# Side-chain changes in a minibinder against ribosomal protein S12

The target is 40S ribosomal protein S12 from Myxobolidae, a component of the small ribosomal subunit. Its site spans two helices, with nonpolar side chains among charged ones, and nearby loops and strands. All structures and binding effects described here are computed, not measured.

Target sequence: MEEGSDPSKDLLKRLIISARFFDALSMGINESVRSLETRDAQLCVLAGDCDEANYVALVNGLAKENSVPLYKFPHGQKKLGEMLGLCKMDREGKPRKVIRCSCFVVRNKASDASVADMIKSLVSS

Starting binder, 69 residues: GEEEEEEIEELERRLKKFRFFRRFVRSSIAYKLLRSRRRKILMLKIIKSLAEKVESGEMSDDEAEEILR

Backbone model:
Amino acid sequence: MEEGSDPSKDLLKRLIISARFFDALSMGINESVRSLETRDAQLCVLAGDCDEANYVALVNGLAKENSVPLYKFPHGQKKLGEMLGLCKMDREGKPRKVIRCSCFVVRNKASDASVADMIKSLVSS
Amino acid sequence: GEEEEEEIEELERRLKKFRFFRRFVRSSIAYKLLRSRRRKILMLKIIKSLAEKVESGEMSDDEAEEILR
């Protein structure tokens, strides 16, 4: 178990909870690309351990072209999956495995002022 | 350009043997919406990296599909 006094991670956790409440999360490369290309994105988050150059180039290019803030999460894909709640369930309904997630997008549906403030704080840190 | 289109065709040809790729292409609105050939090539190269892991046994086909969801 990691223990963090990492304020950016805590802020991102709160942002994810809020975006989930609004049903505004696009998780994984397919959903994220769709949201970016359709200009339905106000934040893009990329995991810091994503070392696939083509993946990084694709996400950076889409975010820049569509004027979407990009936050590089300083932890890994597994941690990001945990924060997003991406868990496989076994037949007994217990979490078996965390699904790694390299990127996600907060879509414009989360139009609340507190979401916008959290995004601004996150990308300015 | 024509070089980029040839690269897309070659990558798609090499990848179509993988079930997770065929399902991705059939269902992916994002792949269809990619506006530039360069971005399509980047996506196909990401998928190629996953396919290499599936072929080596490092990753299952289902795991690759999940990464592309």
């Amino acid at each position: 178990m990691e223990e963090g006094s990492d304020p950016s991670k805590d802020l991102l956790k709160r942002l994810i909870i809020s975006a989930r409440f609004f049903d505004a999360l696009s998780m994984g490369i397919n959903e994220s690309v769709r949201s970016l290309e359709t200009r339905d994105a106000q934040l893009c988050v990329l995991a810091g351990d994503c070392d696939e150059a083509n993946y990084v180039a694709l996400v950076n290019g889409l975010a820049k072209e569509n004027s979407v803030p990009l936050y590089k999460f300083p932890h890994g894909q597994k941690k990001l999956g945990e924060m997003l709640g991406l868990c496989k369930m076994d037949r007994e309904g217990k979490p078996r495995k965390v699904i790694r997630c390299s990127c996600f997008v907060v879509r414009n549906k989360a139009s609340d002022a507190s979401v916008a403030d959290m995004i601004k704080s996150l990308v300015s840190s | 350009g024509e070089e980029e289109e040839e690269e897309i065709e070659e990558l798609e040809r090499r990848l179509k043997k993988f079930r997770f790729f065929r399902r991705f292409v059939r269902s992916s609105i994002a792949y269809k919406l990619l506006r530039s050939r360069r971005r399509k090539i980047l996506m196909l190269k990401i998928i190629k990296s996953l396919a290499e892991k599936v072929e080596s046994g490092e990753m299952s086909d289902d795991e690759a599909e999940e990464i592309l969801r």

Every change is made in the binder, and each variant is built from and compared with the incumbent, the best design so far.

## The third helix and the C-terminus

The first variant changes Arg39 to Tyr and Arg69 to Leu. Arg39 lies against target Leu58 and Leu62 and pairs with Glu65, while the terminal Arg69 makes backbone hydrogen bonds with target Asn30 and Glu31. Predicted affinity is about the same, so the starting design stays. Tyr39 keeps both leucines and hydrogen-bonds to target Gly61 and Glu65, perhaps offsetting the lost salt bridge and terminal bonds.

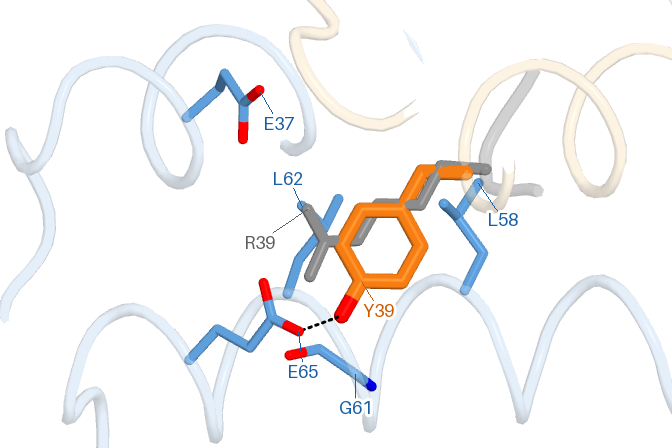
Arg39 to Tyr near target Leu58, Gly61, Leu62 and Glu65, with the old side chain gray, the new one orange and target residues blue. These views use one predicted model apiece and draw its polar contacts as dashes; the text counts only contacts that most of the models share.

Tyr31 to His, at a second-helix position that grazes target Asn30, is paired with Arg69 to Met. Predicted affinity is lower. No reliable pose emerges, leaving the cause open.

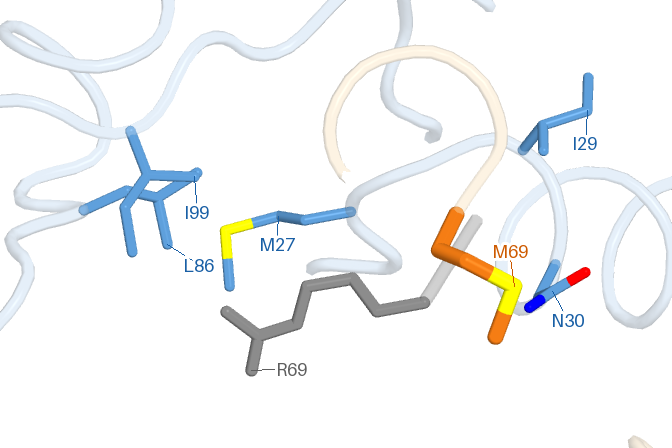
Arg69 to Met near target Met27, Ile29 and Asn30.

Leu68 to His accompanies Arg69 to His; the leucine only brushes target Ile29 and Asn30. Predicted affinity is essentially unchanged, and the incumbent stands. His69 bonds to the backbone of those two residues, a role that need not require arginine.

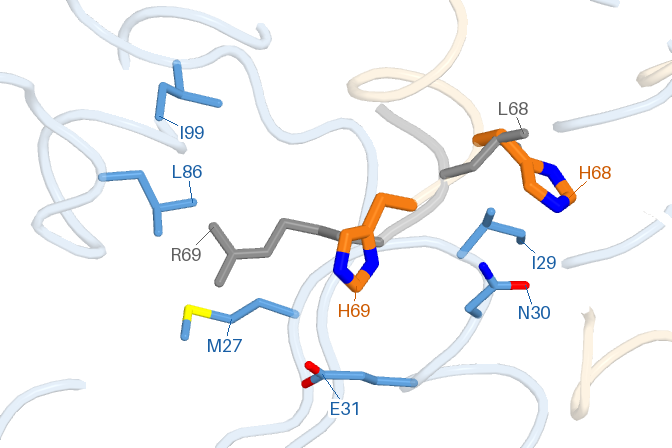
Leu68 to His and Arg69 to His near target Ile29, Asn30 and Glu31.

Ser49 to Ile, Glu63 to His and Arg69 to Asn come together. Ser49 barely reaches target Glu52, and Glu63 pairs with target Lys97. The variant has lower predicted affinity. Its pose is uncertain, though removing the acid may contribute.

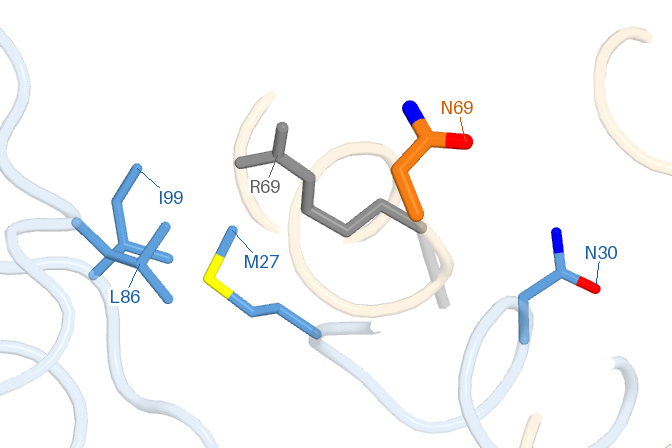
Arg69 to Asn near target Asn30, Leu86 and Ile99.

## The central loop and its neighbors

Arg35 to Lys is combined with Ile67 to Met. Arg35 forms a salt bridge and a hydrogen bond with target Glu37 but sits near the target's own Arg39; Ile67 skims target Ile29. Predicted affinity is higher, and this variant becomes the incumbent. Both new residues make little contact, while binder Arg39 gains packing on target Glu65. Reduced charge repulsion is a possible explanation, but neither change is isolated.

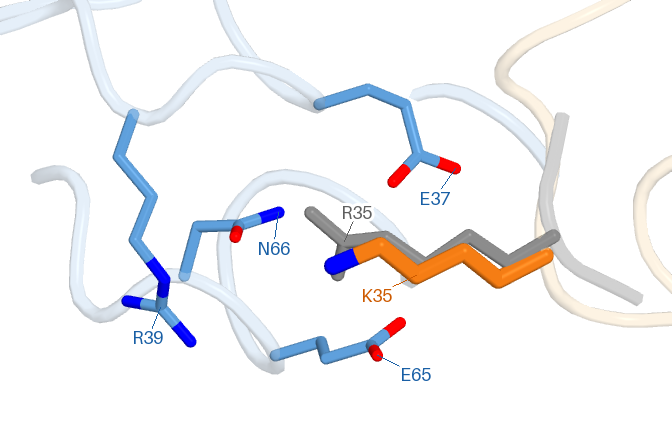
Arg35 to Lys near target Glu37 and Arg39.

Ile29 to Leu and Leu34 to Tyr alter residues resting, respectively, on target Arg34 and on target Val33, Glu37 and Leu62. The result is lower predicted affinity. Leu29 hardly reaches its partner, Tyr34 retains only Val33, and binder Arg39 trades its Gly61 bond and Glu65 packing for a salt bridge to target Glu37. The new shapes probably fit less closely.

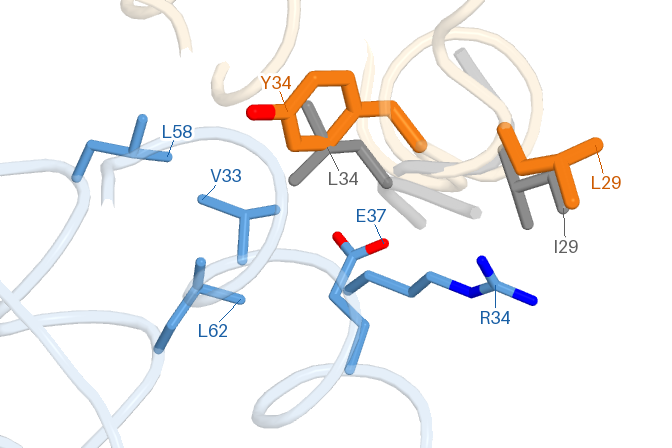
Ile29 to Leu and Leu34 to Tyr near target Val33, Arg34, Glu37 and Leu62.

Another variant carries Lys35 to Glu, Leu42 to Ile and Arg69 to His. Lys35 lightly touches target Glu37, and Leu42 covers target Asn54, Ala57 and Leu58. Predicted affinity is much lower, with no dependable pose. An acid facing Glu37 and altered branching at position 42 are both plausible causes.

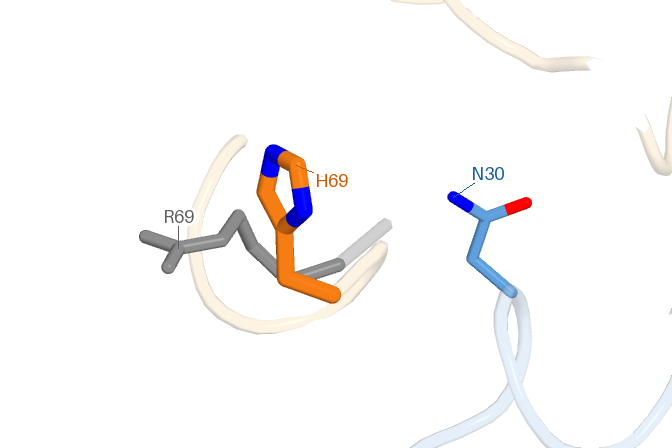
Arg69 to His near target Asn30.

Ser28 to Gly replaces a hydrogen-bond partner of target Asn30, and Leu34 to Gln replaces the loop leucine on target Val33. Here predicted affinity is lower. Gly28 loses the bond, and Gln34 exchanges its packing for a hydrogen bond to target Glu37, probably poor compensation for nonpolar contact.

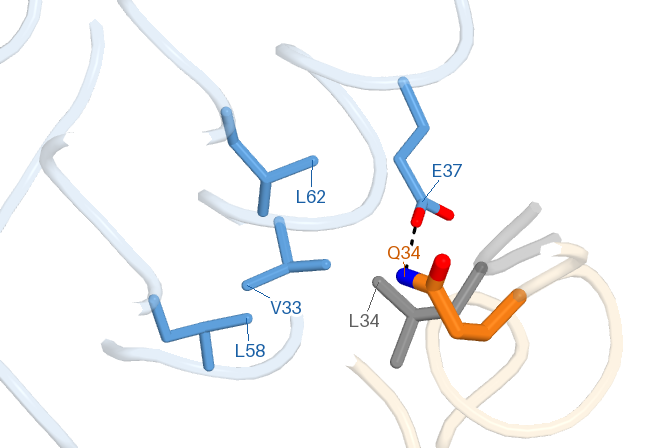
Leu34 to Gln near target Val33, Glu37 and Leu62.

## The face opposite target Asn54 and Tyr55

Lys45 to Asp and Ile46 to Phe join Arg69 to Tyr. Both third-helix residues contact target Asn54, and Ile46 also meets Tyr55. Predicted affinity comes out lower. The pose is too uncertain to show whether charge, bulk or the terminus is responsible.

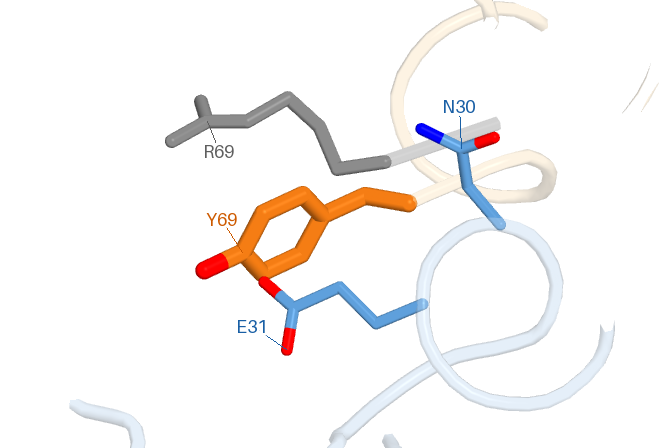
Arg69 to Tyr near target Asn30 and Glu31.

Leu33 to Arg, Leu34 to Val and Ile46 to Val affect one residue loosely touching target Arg34, Glu37 and Thr38, and two that pack on target Val33 and Tyr55, respectively. Much lower predicted affinity follows. No pose is convincing, but shortening two packing side chains may leave gaps.

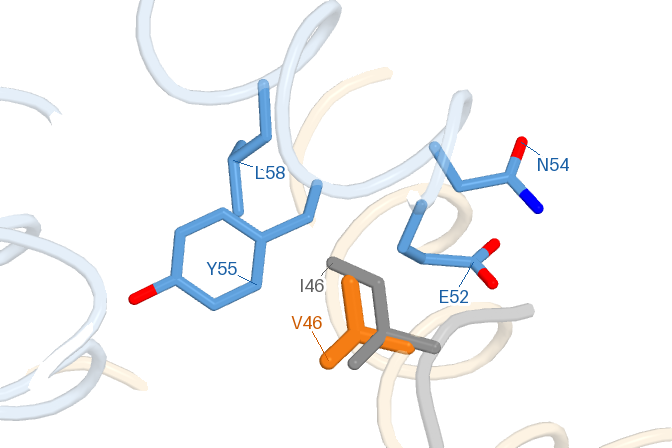
Ile46 to Val near target Asn54, Tyr55 and Leu58.

## The second and fourth helices

Ser27 to Tyr and Asp62 to Glu change positions with no steady target contact. Predicted affinity is much higher, making this the incumbent. Tyr27 still has no steady partner, but Glu62 forms a salt bridge with target Lys97, plausibly through its extra methylene. The second helix also resettles: Ile29 packs on target Asn30, and Ala30 gains a backbone bond to it and packing on target Ile29. Some contacts disappear, including the Ser28 bond, and an indirect contribution from Tyr27 remains possible.

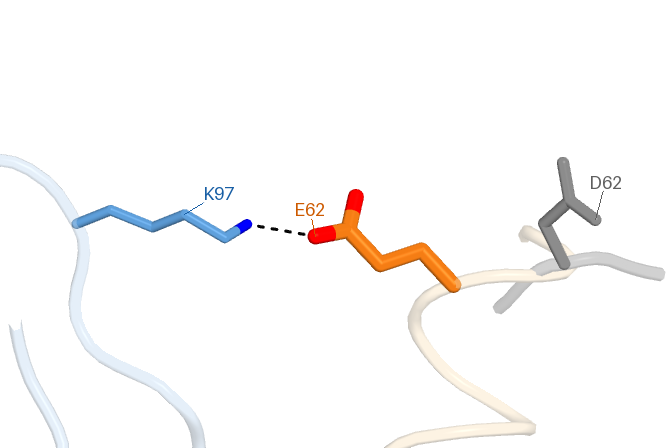
Asp62 to Glu near target Lys97, with the old binder laid onto the new pose.

Phe20 to Leu, Ile29 to Val and Asp61 to Glu follow. Of the old residues, only Ile29 has a steady partner, target Asn30. With higher predicted affinity, this variant takes over as incumbent. Val29 keeps the packing and adds a backbone hydrogen bond to Asn30, while the other two remain without steady contacts. The smaller side chain may let the backbone approach, although the gain belongs to the set.

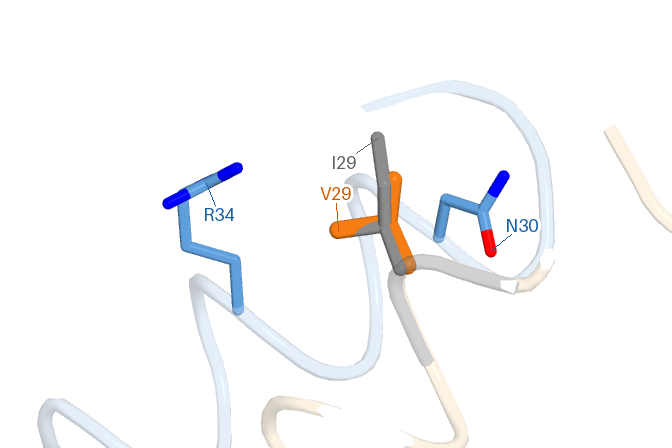
Ile29 to Val near target Asn30 and Arg34.

Glu62 to Lys, Met67 to Tyr and Arg69 to Ile are tested together. In the incumbent, Glu62 pairs with target Lys88 and Lys97, Met67 lies on target Glu52 and Tyr55, and Arg69 contacts target Asn30 and Ile99. Predicted affinity is far lower. Lys62 loses both salt bridges and approaches target Arg100, suggesting repulsion. Tyr67 gains a hydrogen bond to target Gln77 but leaves Glu52, Ile69 misses Ile99, and Val29 releases Asn30.

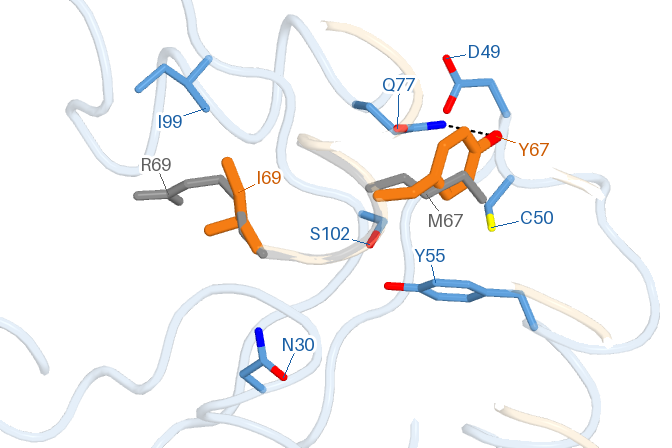
Met67 to Tyr and Arg69 to Ile near target Asn30, Tyr55, Gln77 and Ile99.

Ala30 to Gly and Ile46 to Val each remove a methyl group. Ala30 nestles against target Ile29, Asn30 and Val33, and Ile46 against target Asn54, Tyr55 and Leu58. This pair gives lower predicted affinity. Gly30 barely makes contact, Val46 misses Leu58, and Val29 lets go of Asn30. Lost packing and glycine's weak helix propensity could both matter.

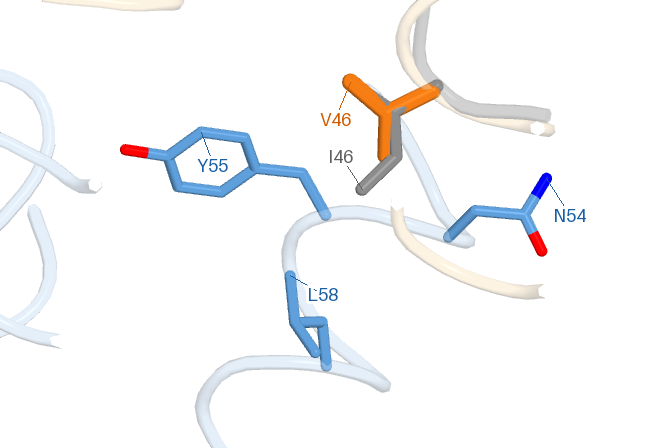
Ile46 to Val near target Asn54, Tyr55 and Leu58.

Leu33 to Tyr, at a position now resting on target Arg34, comes with Arg69 to His. Predicted affinity is lower than the incumbent's. Tyr33 adds a hydrogen bond to Arg34, while His69 keeps the Asn30 bonds but loses target Ile99. That loss may matter in this pose, since an earlier His69 variant, made before the contact formed, showed no drop.

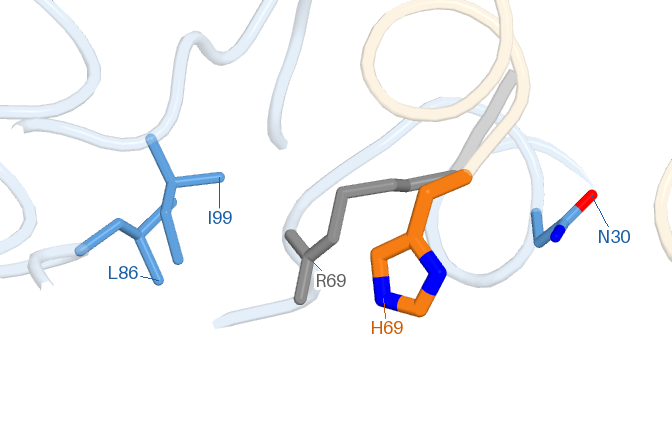
Arg69 to His near target Asn30 and Ile99.

Ala30 to Ser is combined with Lys35 to Arg and Glu61 to Asp. Ala30 sits against target Ile29, Asn30 and Val33, Lys35 now packs on and hydrogen-bonds with target Glu37, and Glu61 has no steady partner. Predicted affinity is much lower. Ser30 adds a bond to Asn30 but loses Ile29, Arg35 scarcely touches Glu37, and Val29 again leaves Asn30. A hydroxyl may suit this snug position poorly, though the three effects cannot be separated.

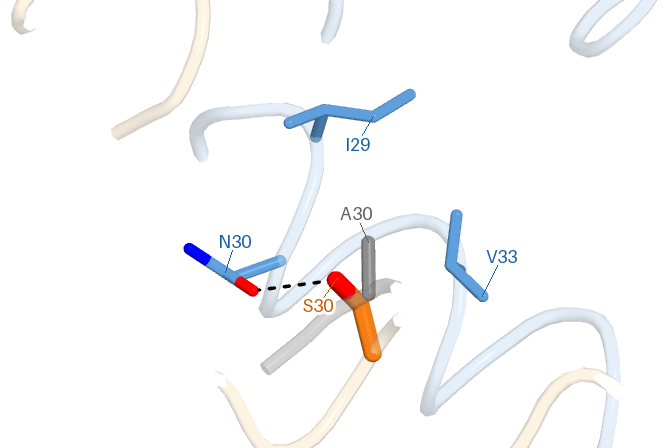
Ala30 to Ser near target Ile29, Asn30 and Val33.

## What the target wants from a binder

The best design is the variant that introduced Val29, with much higher predicted affinity than the start and a confidently modelled interface. It carries Leu20, Tyr27, Val29, Lys35, Glu61, Glu62 and Met67.

Final sequence: GEEEEEEIEELERRLKKFRLFRRFVRYSVAYKLLKSRRRKILMLKIIKSLAEKVESGEMSEEEAEEMLR

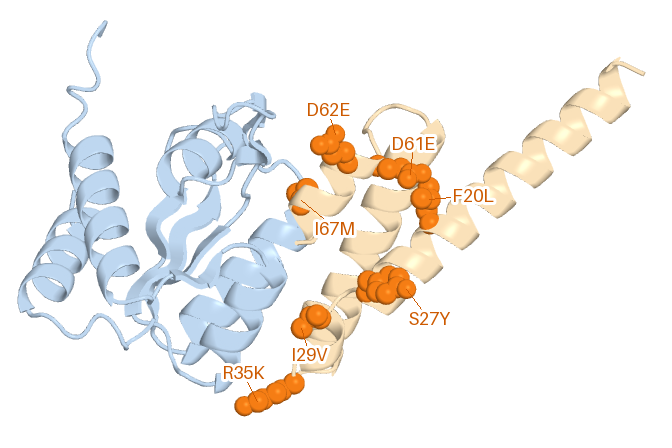
The final complex, with the target pale blue, the binder pale orange and side chains that differ from the start as orange spheres.

The predictions favor small nonpolar residues at binder positions 29 and 30, whose backbone joins the C-terminus in hydrogen-bonding to target Asn30. They favor aliphatic Leu34, Leu42 and Ile46 over the patch formed by target Val33, Tyr55 and Leu58, with Leu33 on target Arg34 and flexible Met67 on target Tyr55.

Around this core, the favored charges complement the target. Binder Lys35, Arg39 and Lys53 face target Glu37, Glu65 and the Asp51–Glu52 pair, respectively. Binder Glu62, Glu63 and Glu66 meet the basic cluster of target Lys88, Lys97 and Arg100.

On evidence from combined changes, the predictions disfavor reversing the charge at binder positions 35 or 62, shortening Leu34 or Ile46, placing glycine or serine at position 30, and trading nonpolar packing for an extra hydrogen bond.